The target is an SRPBCC domain-containing protein from Bacteroidota, and the sequence used here may cover just one domain of it. Its binding site combines helices and loops with a small contribution from a strand, mixing aromatic and aliphatic side chains with many charged ones. The binder is a helical miniprotein of 83 residues. Every structure and binding effect described here is computed, and none has been measured.

Target sequence: MKTSTITIEILAPIQAVWKALSTTEGMKAWLDWLKVETDWLQNSPVVFTCFDKKGEILEYKGEKMIFKGIIESKMENKEITFDYPEQLAGIIKERYTLNEINAGATSVSFTQTCTDEKAQSQEEDQKQLMEMLKTKLEEK

Starting binder: MSEREKERREALEELSDFFWDNVSEFLEEGDEEEAESFRDEMEEKIEEYLKEHGLEKISDGYALLRQMKIFLNRIVQFIRSLN

Folding the sequences together gives this model.
Amino acid sequence: MKTSTITIEILAPIQAVWKALSTTEGMKAWLDWLKVETDWLQNSPVVFTCFDKKGEILEYKGEKMIFKGIIESKMENKEITFDYPEQLAGIIKERYTLNEINAGATSVSFTQTCTDEKAQSQEEDQKQLMEMLKTKLEEK
Amino acid sequence: MSEREKERREALEELSDFFWDNVSEFLEEGDEEEAESFRDEMEEKIEEYLKEHGLEKISDGYALLRQMKIFLNRIVQFIRSLN
Repeated sequence: MKTSTITIEILAPIQAVWKALSTTEGMKAWLDWLKVETDWLQNSPVVFTCFDKKGEILEYKGEKMIFKGIIESKMENKEITFDYPEQLAGIIKERYTLNEINAGATSVSFTQTCTDEKAQSQEEDQKQLMEMLKTKLEEK
Repeated sequence: MSEREKERREALEELSDFFWDNVSEFLEEGDEEEAESFRDEMEEKIEEYLKEHGLEKISDGYALLRQMKIFLNRIVQFIRSLN
């Protein structure tokens, strides 16, 4: 089991960064193949479903790409943590921690715990995710 | 929309269609042992396409490449998790 943290600066207000990480529409804006179904409350289940371009659920050999987690903690404009007791493709836990740099800039720390098998690509995968978040929040 | 912007948008849309067609085909017919090579080959083809069209340094092309890499990695990890 491996834990890795990536920290980036996003040139966006903390409320916009928070919305992208804590709402269904916000998550879809930077991961457009992903649907997040939850009431967004702490200790509530969350379901992630992956869709193709035609709007069909992706599946491989009869297994649908549907992943279940729990919102372990949620602190407005500060932190959201997802726990994956059945593992999300080798991912066990993900935490996003926000710190305001100024009115137009936010620091995001992304901490991920994964299986040893996923660990080889973990840091690169985290970098790709955070750069995608940054790209989408900094464009119009 | 300028003619240049229209050409850029069309090129990115063609790449997206190519990407999803290949992903669909792999998910229907591909062996799990080939998942990592499929990802690596797709990433290479996407990068070459963007370079050939002068899009690899443009915000839209960069964002599309990154989205596709994230998605491909998620597919590989999902397939591994089924074992």

In the starting model, the binder's third helix makes most of the contacts, with help from the first helix and the region just after it. Each round alters the incumbent, the best design so far, and is compared with it.

Round one changes the binder's asparagine 73 to tyrosine and isoleucine 79 to tryptophan, and the pair is predicted to weaken binding greatly. Originally, Asn73 hydrogen-bonds to the target's Asp125 and Ile79 rests against the target's Tyr60. With the larger rings installed, the model cannot place the binder reliably. Crowding is plausible, but neither substitution can be singled out, and both are discarded.

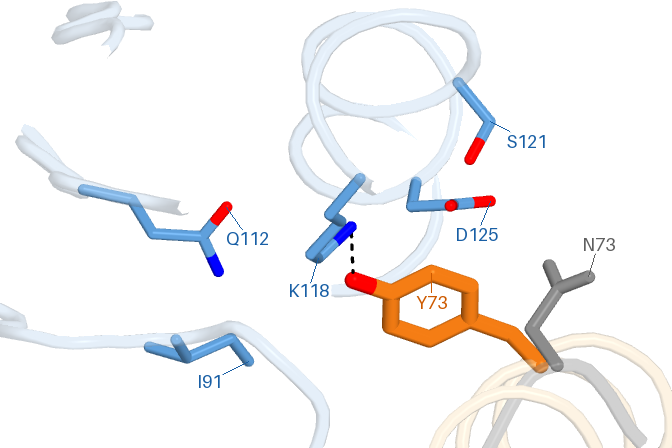
Asparagine 73 to tyrosine near the target's Lys118, Ser121 and Asp125, with the old side chain in gray, the new one in orange and target residues in blue. Each close-up shows one of several predicted models, with close polar atoms joined by dashes; a bond that most other predictions lack is treated as absent in the text.

Round two takes arginine 4 to lysine, which leaves predicted binding about the same. Both side chains are positive, and neither makes a lasting contact with the target from this early part of the first helix. The incumbent stays.

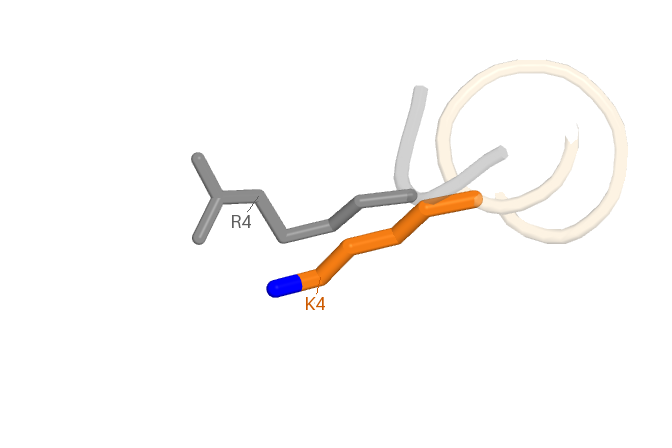
Arginine 4 to lysine, with no target residue near enough to draw.

Next comes asparagine 73 to isoleucine, which is expected to hurt. Isoleucine lies against the target's Asp125 and Gln128 but cannot donate the hydrogen bond that asparagine does. A greasy group beside a carboxylate is probably a poor trade, even though the binder's Arg39 picks up a salt bridge to Asp125. Asparagine is retained.

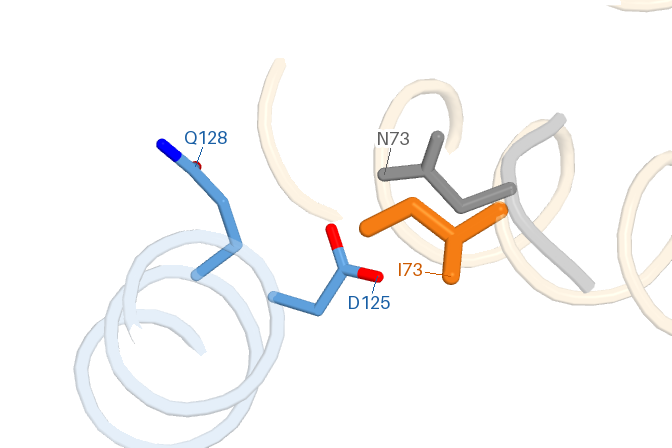
Asparagine 73 to isoleucine, beside the target's Asp125 and Gln128.

Changing leucine 27 to phenylalanine, in the first helix, makes no real difference to the prediction. Leucine touches the target's Tyr60, and the ring extends that reach to Leu58, Glu59 and Met65. Meanwhile, the binder's Trp20 loses Leu58 and its Phe78 loses Tyr60, so the gains may simply offset the losses. Leucine stays.

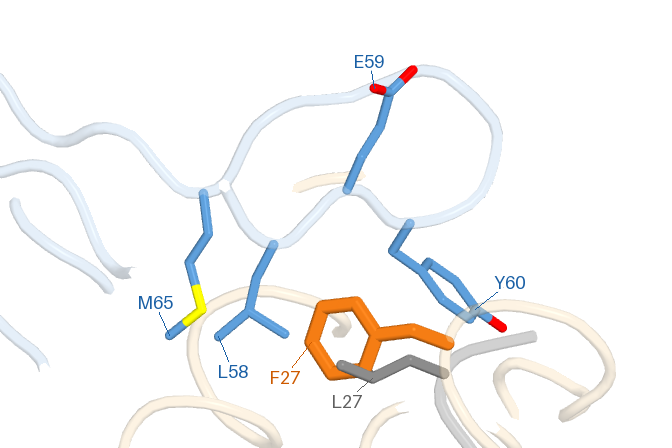
Leucine 27 to phenylalanine, with the target's Leu58, Glu59, Tyr60 and Met65.

With leucine 82 to glutamate, the design is expected to be a weaker binder. This residue ends the third helix and leans on the target's Glu63. Glutamate keeps the contact but brings one negative charge close to another, and repulsion is the likely cost. The substitution is dropped.

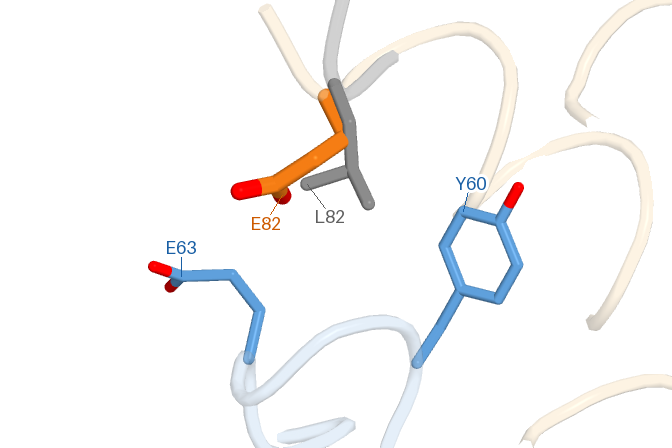
Leucine 82 to glutamate, near the target's Tyr60 and Glu63.

Round six, alanine 63 to tyrosine, comes out level in the prediction. Alanine only grazes the target's Met132 and Thr135, whereas tyrosine packs against both, reaches Lys136 and hydrogen-bonds to the backbone of Trp30. However, the binder's Gln67 gives up its bonds to the target's Trp30 and Trp33 and turns to Asp32. The ring seems to gain at a neighbor's expense, and it is not kept.

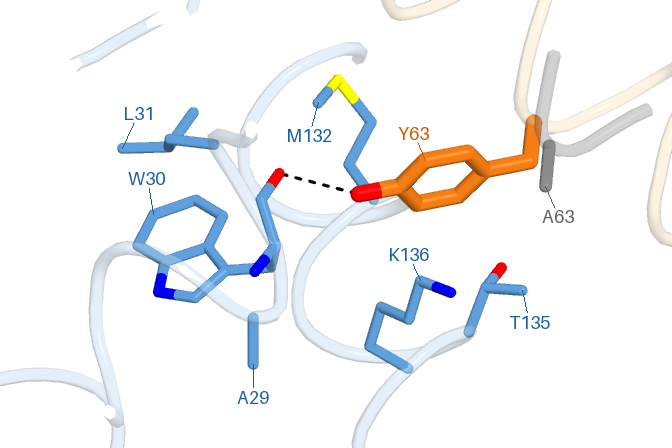
Alanine 63 to tyrosine, with the target's Trp30, Met132, Thr135 and Lys136.

Switching glutamine 77 to methionine is predicted to leave binding essentially unchanged. Glutamine touches the target's Ala89 and Lys118 and hydrogen-bonds to Asp125. Methionine loses that bond, but contacts Ala89 and Ile91 and has a backbone hydrogen bond with Lys118. Nonpolar packing apparently compensates at this mixed patch. The incumbent keeps glutamine.

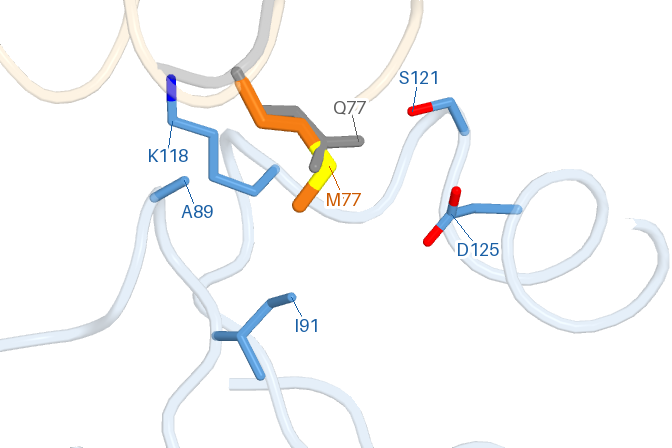
Glutamine 77 to methionine, among the target's Ala89, Ile91, Lys118 and Asp125.

Round eight pairs lysine 69 to leucine with asparagine 73 to histidine, and comes out behind in the prediction. Position 69 hardly meets the target's Gln128 in either form, and histidine preserves the hydrogen bond to Asp125. Nearby, the binder's Arg66, Arg74 and Gln77 each lose some packing, while contacts appear elsewhere. The cause is unclear, but keeping the Asp125 bond is not enough to protect this pair, and neither substitution survives.

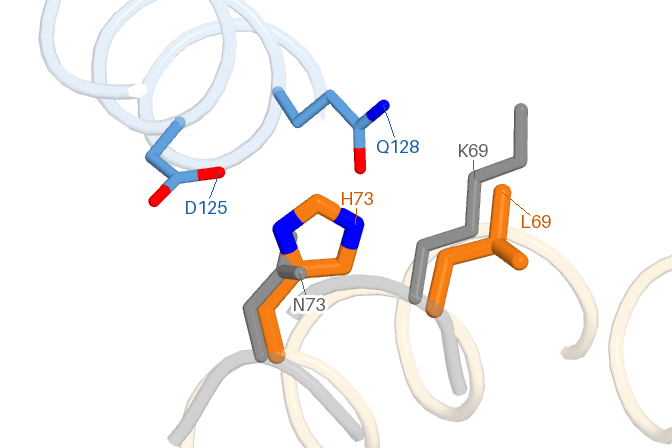
Lysine 69 to leucine and asparagine 73 to histidine, by the target's Asp125 and Gln128.

Round nine combines serine 59 to threonine with glutamine 67 to leucine, and is predicted to strengthen binding. Serine has no stable partner, while threonine reaches the target's Glu139. Gln67 hydrogen-bonds to the target's Trp33 and the backbone of Trp30, and packs against Trp33 and Met132. Leucine gives up the bonds and nestles against Leu31, Trp33 and Met132, nonpolar neighbors that plausibly suit it. The credit cannot be divided, and both substitutions enter the new incumbent.

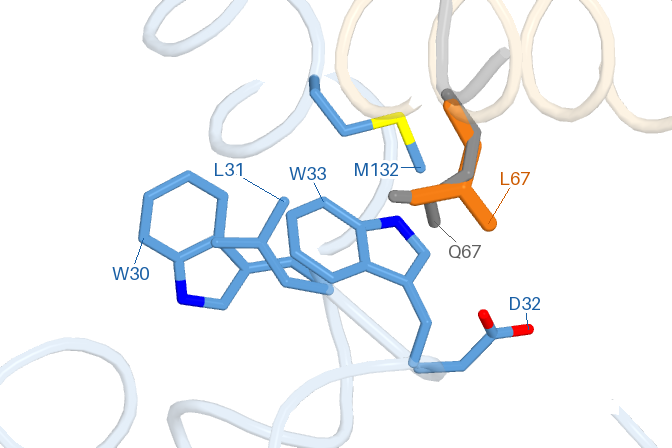
Glutamine 67 to leucine, with the target's Trp30, Leu31, Trp33 and Met132.

In the binder's second helix, glutamate 32 to lysine is expected to hurt. The backbone hydrogen bond to the target's Tyr60 persists, so the direct contact does not explain the result. Reversing the charge may shift the binder, since its Trp20 loses the target's Trp33 and its Leu67 loses Leu31. Glutamate remains.

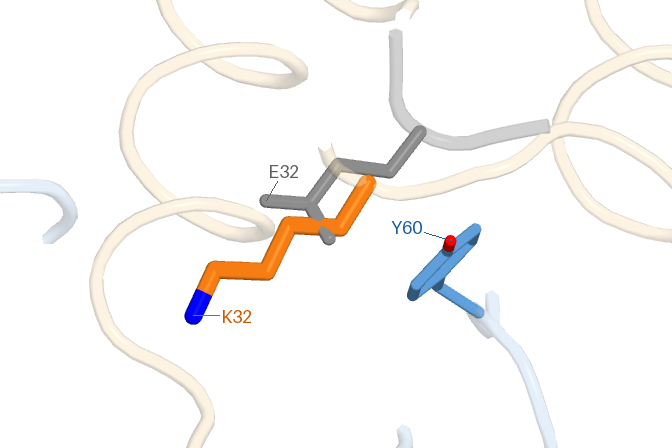
Glutamate 32 to lysine, next to the target's Tyr60.

Replacing tryptophan 20 with valine is predicted to weaken binding sharply. From the first helix, the broad indole ring spans the target's Trp33, Asp52, Lys53 and Leu58. Valine reaches only Lys53, and the binder's Leu67 and Ile70 also slip away from the target's Leu31. A small side chain seems unable to cover this loop surface, and tryptophan is kept.

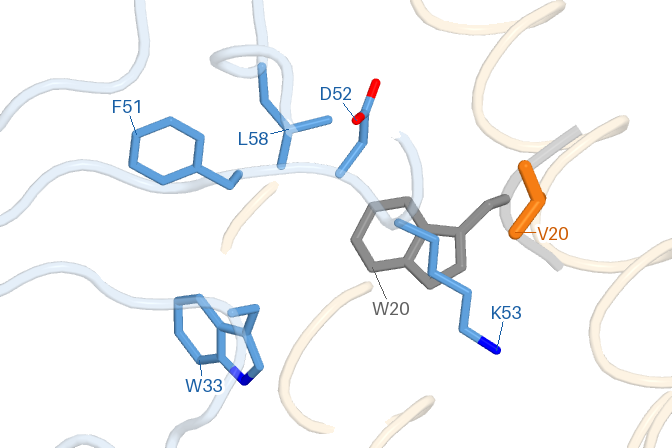
Tryptophan 20 to valine, with the target's Trp33, Asp52, Lys53 and Leu58.

Round twelve makes isoleucine 70 to methionine together with isoleucine 79 to tryptophan, and falls far behind in the prediction. In the incumbent, Ile70 sits among the target's Leu31, Trp33, Gln128, Leu129 and Met132, while Ile79 meets Tyr60. The variant has no dependable binding pose and is set aside. Round one also includes Trp79 and loses its pose, which casts suspicion on that ring, although it is not tested alone.

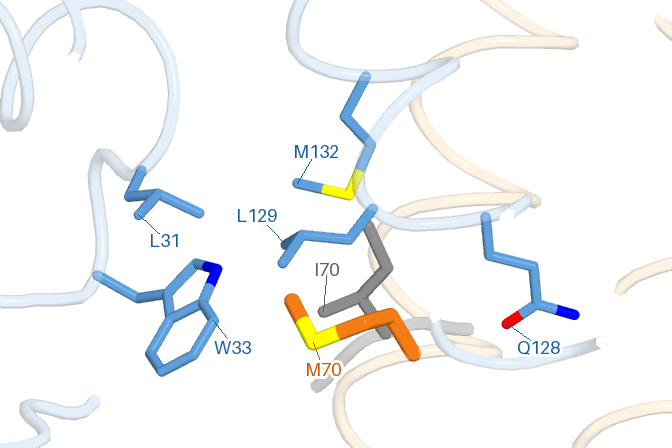
Isoleucine 70 to methionine, with the target's Leu31, Trp33, Gln128, Leu129 and Met132.

Tryptophan 20 to leucine, combined with isoleucine 70 to methionine, is expected to give a much weaker binder. Leu20 holds the target's Trp33 and Lys53 but lets go of Asp52 and Leu58. Met70 retains only Leu129 from the cluster that surrounds isoleucine. Both positions lose packing, so either could be responsible, though the result agrees with valine's in suggesting that position 20 needs a large side chain. The incumbent is unchanged.

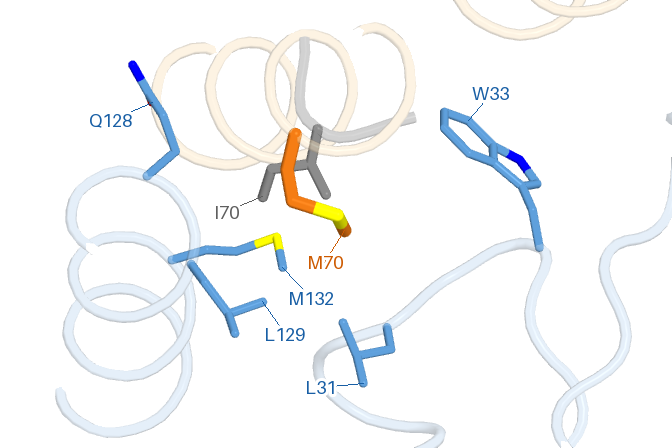
Isoleucine 70 to methionine, shown against the target's Leu31, Trp33, Leu129 and Met132.

Round fourteen takes leucine 67 to asparagine, which is expected to help. Leucine's packing against the target's Leu31 and Trp33 gives way to hydrogen bonds with Asp32 and Trp33, while the Met132 contact remains. Leucine and asparagine are both shorter than the original glutamine, so this spot may prefer a compact side chain, especially one that can satisfy the loop's polar groups. Asn67 is carried forward.

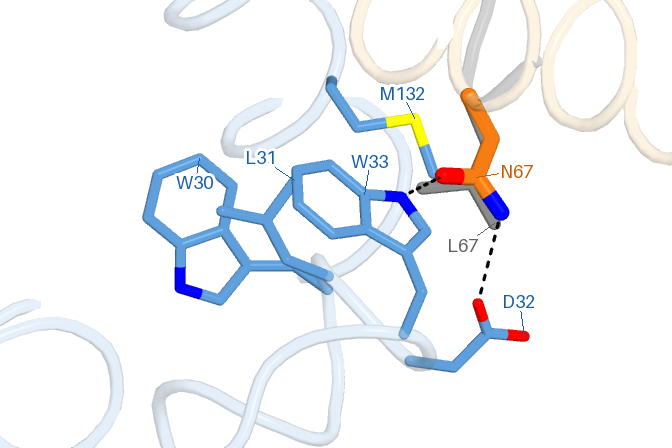
Leucine 67 to asparagine, near the target's Leu31, Asp32, Trp33 and Met132.

Trimming phenylalanine 71 to leucine comes out ahead in the prediction. Both residues pack against the target's Trp33 and Leu58, so the direct contacts reveal little. The binder's Arg74 now also reaches the target's Met65, hinting that a smaller hydrophobic group lets the third helix settle more comfortably. Leu71 joins the incumbent.

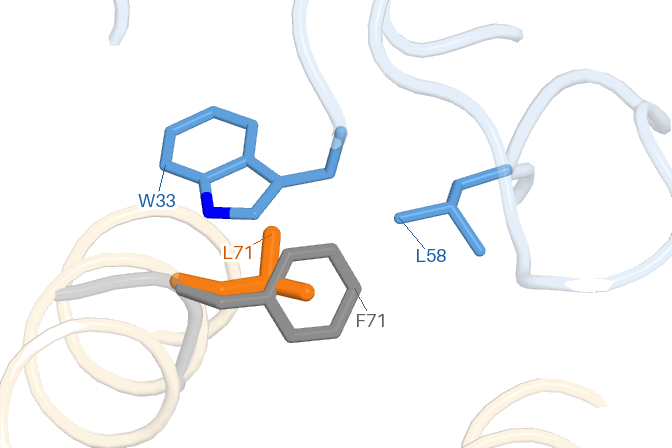
Phenylalanine 71 to leucine, beside the target's Trp33 and Leu58.

Changing phenylalanine 78 to glutamate is predicted to weaken binding. The ring lies across the target's Glu63, Lys64, Met65 and Phe67. Glutamate keeps Met65 and Phe67 and hydrogen-bonds to the backbone of Ala89, but loses Glu63 and Lys64, and the binder's Arg74 drops its Met65 contact. One new bond probably cannot pay for placing a charge against nonpolar side chains. Phenylalanine stays.

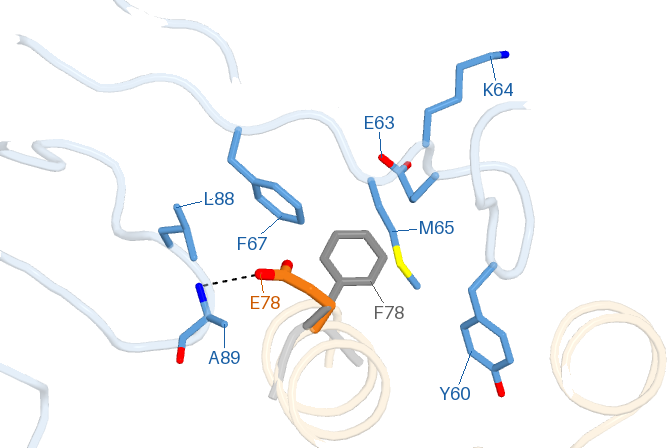
Phenylalanine 78 to glutamate, with the target's Glu63, Lys64, Met65, Phe67 and Ala89.

The best design overall is the one from round fifteen, carrying serine 59 to threonine, glutamine 67 to asparagine and phenylalanine 71 to leucine. It is expected to be a much stronger binder than the starting design, and its interface is modelled with confidence. Thr59 shows no steady target contact in this model, so its contribution remains uncertain.

Final binder: MSEREKERREALEELSDFFWDNVSEFLEEGDEEEAESFRDEMEEKIEEYLKEHGLEKITDGYALLRNMKILLNRIVQFIRSLN

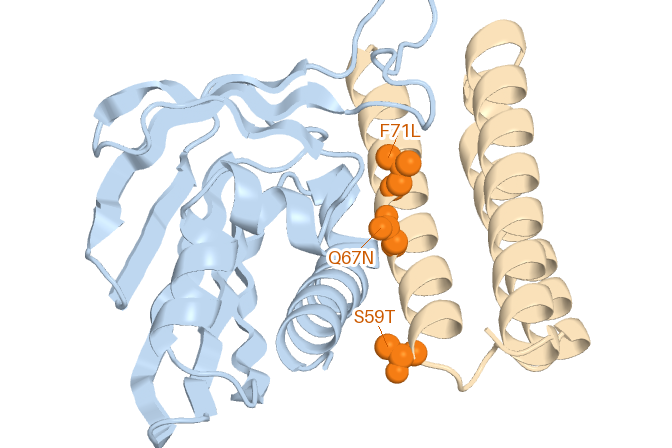
The whole final complex, with the target in pale blue, the binder in pale orange and the side chains that differ from the start as orange spheres.

Against this target, the predictions favor a well-fitted hydrophobic face on the third helix, supported by a large aromatic residue on the first. The binder's Trp20 covers the target's Asp52, Lys53 and Leu58, and its Phe78 lies against Met65 and Phe67. Between them, Leu71 meets the target's Trp33 and Leu58 and is preferred to phenylalanine. The binder's Ile70 fills the patch around the target's Leu31, Trp33, Leu129 and Met132, although its replacement is tested only in pairs.

For polar contacts, the predictions favor short amides: the binder's Asn67 facing the target's Asp32 and Trp33, and its Asn73 facing Asp125. Glu13, Ser16 and Asp17 on the binder also engage the target's Lys53, but these go untested. Binder positions 4, 27, 63 and 77 tolerate the substitutions tried without a predicted gain.

The predictions argue against shrinking the binder's Trp20, replacing its Asn73 with a nonpolar residue, putting glutamate at 78 or 82, or reversing the charge at 32. Tryptophan at 79 also looks risky. Added bulk brings no predicted improvement in these rounds, and the favored design comes from side chains of modest size matched to their neighbors.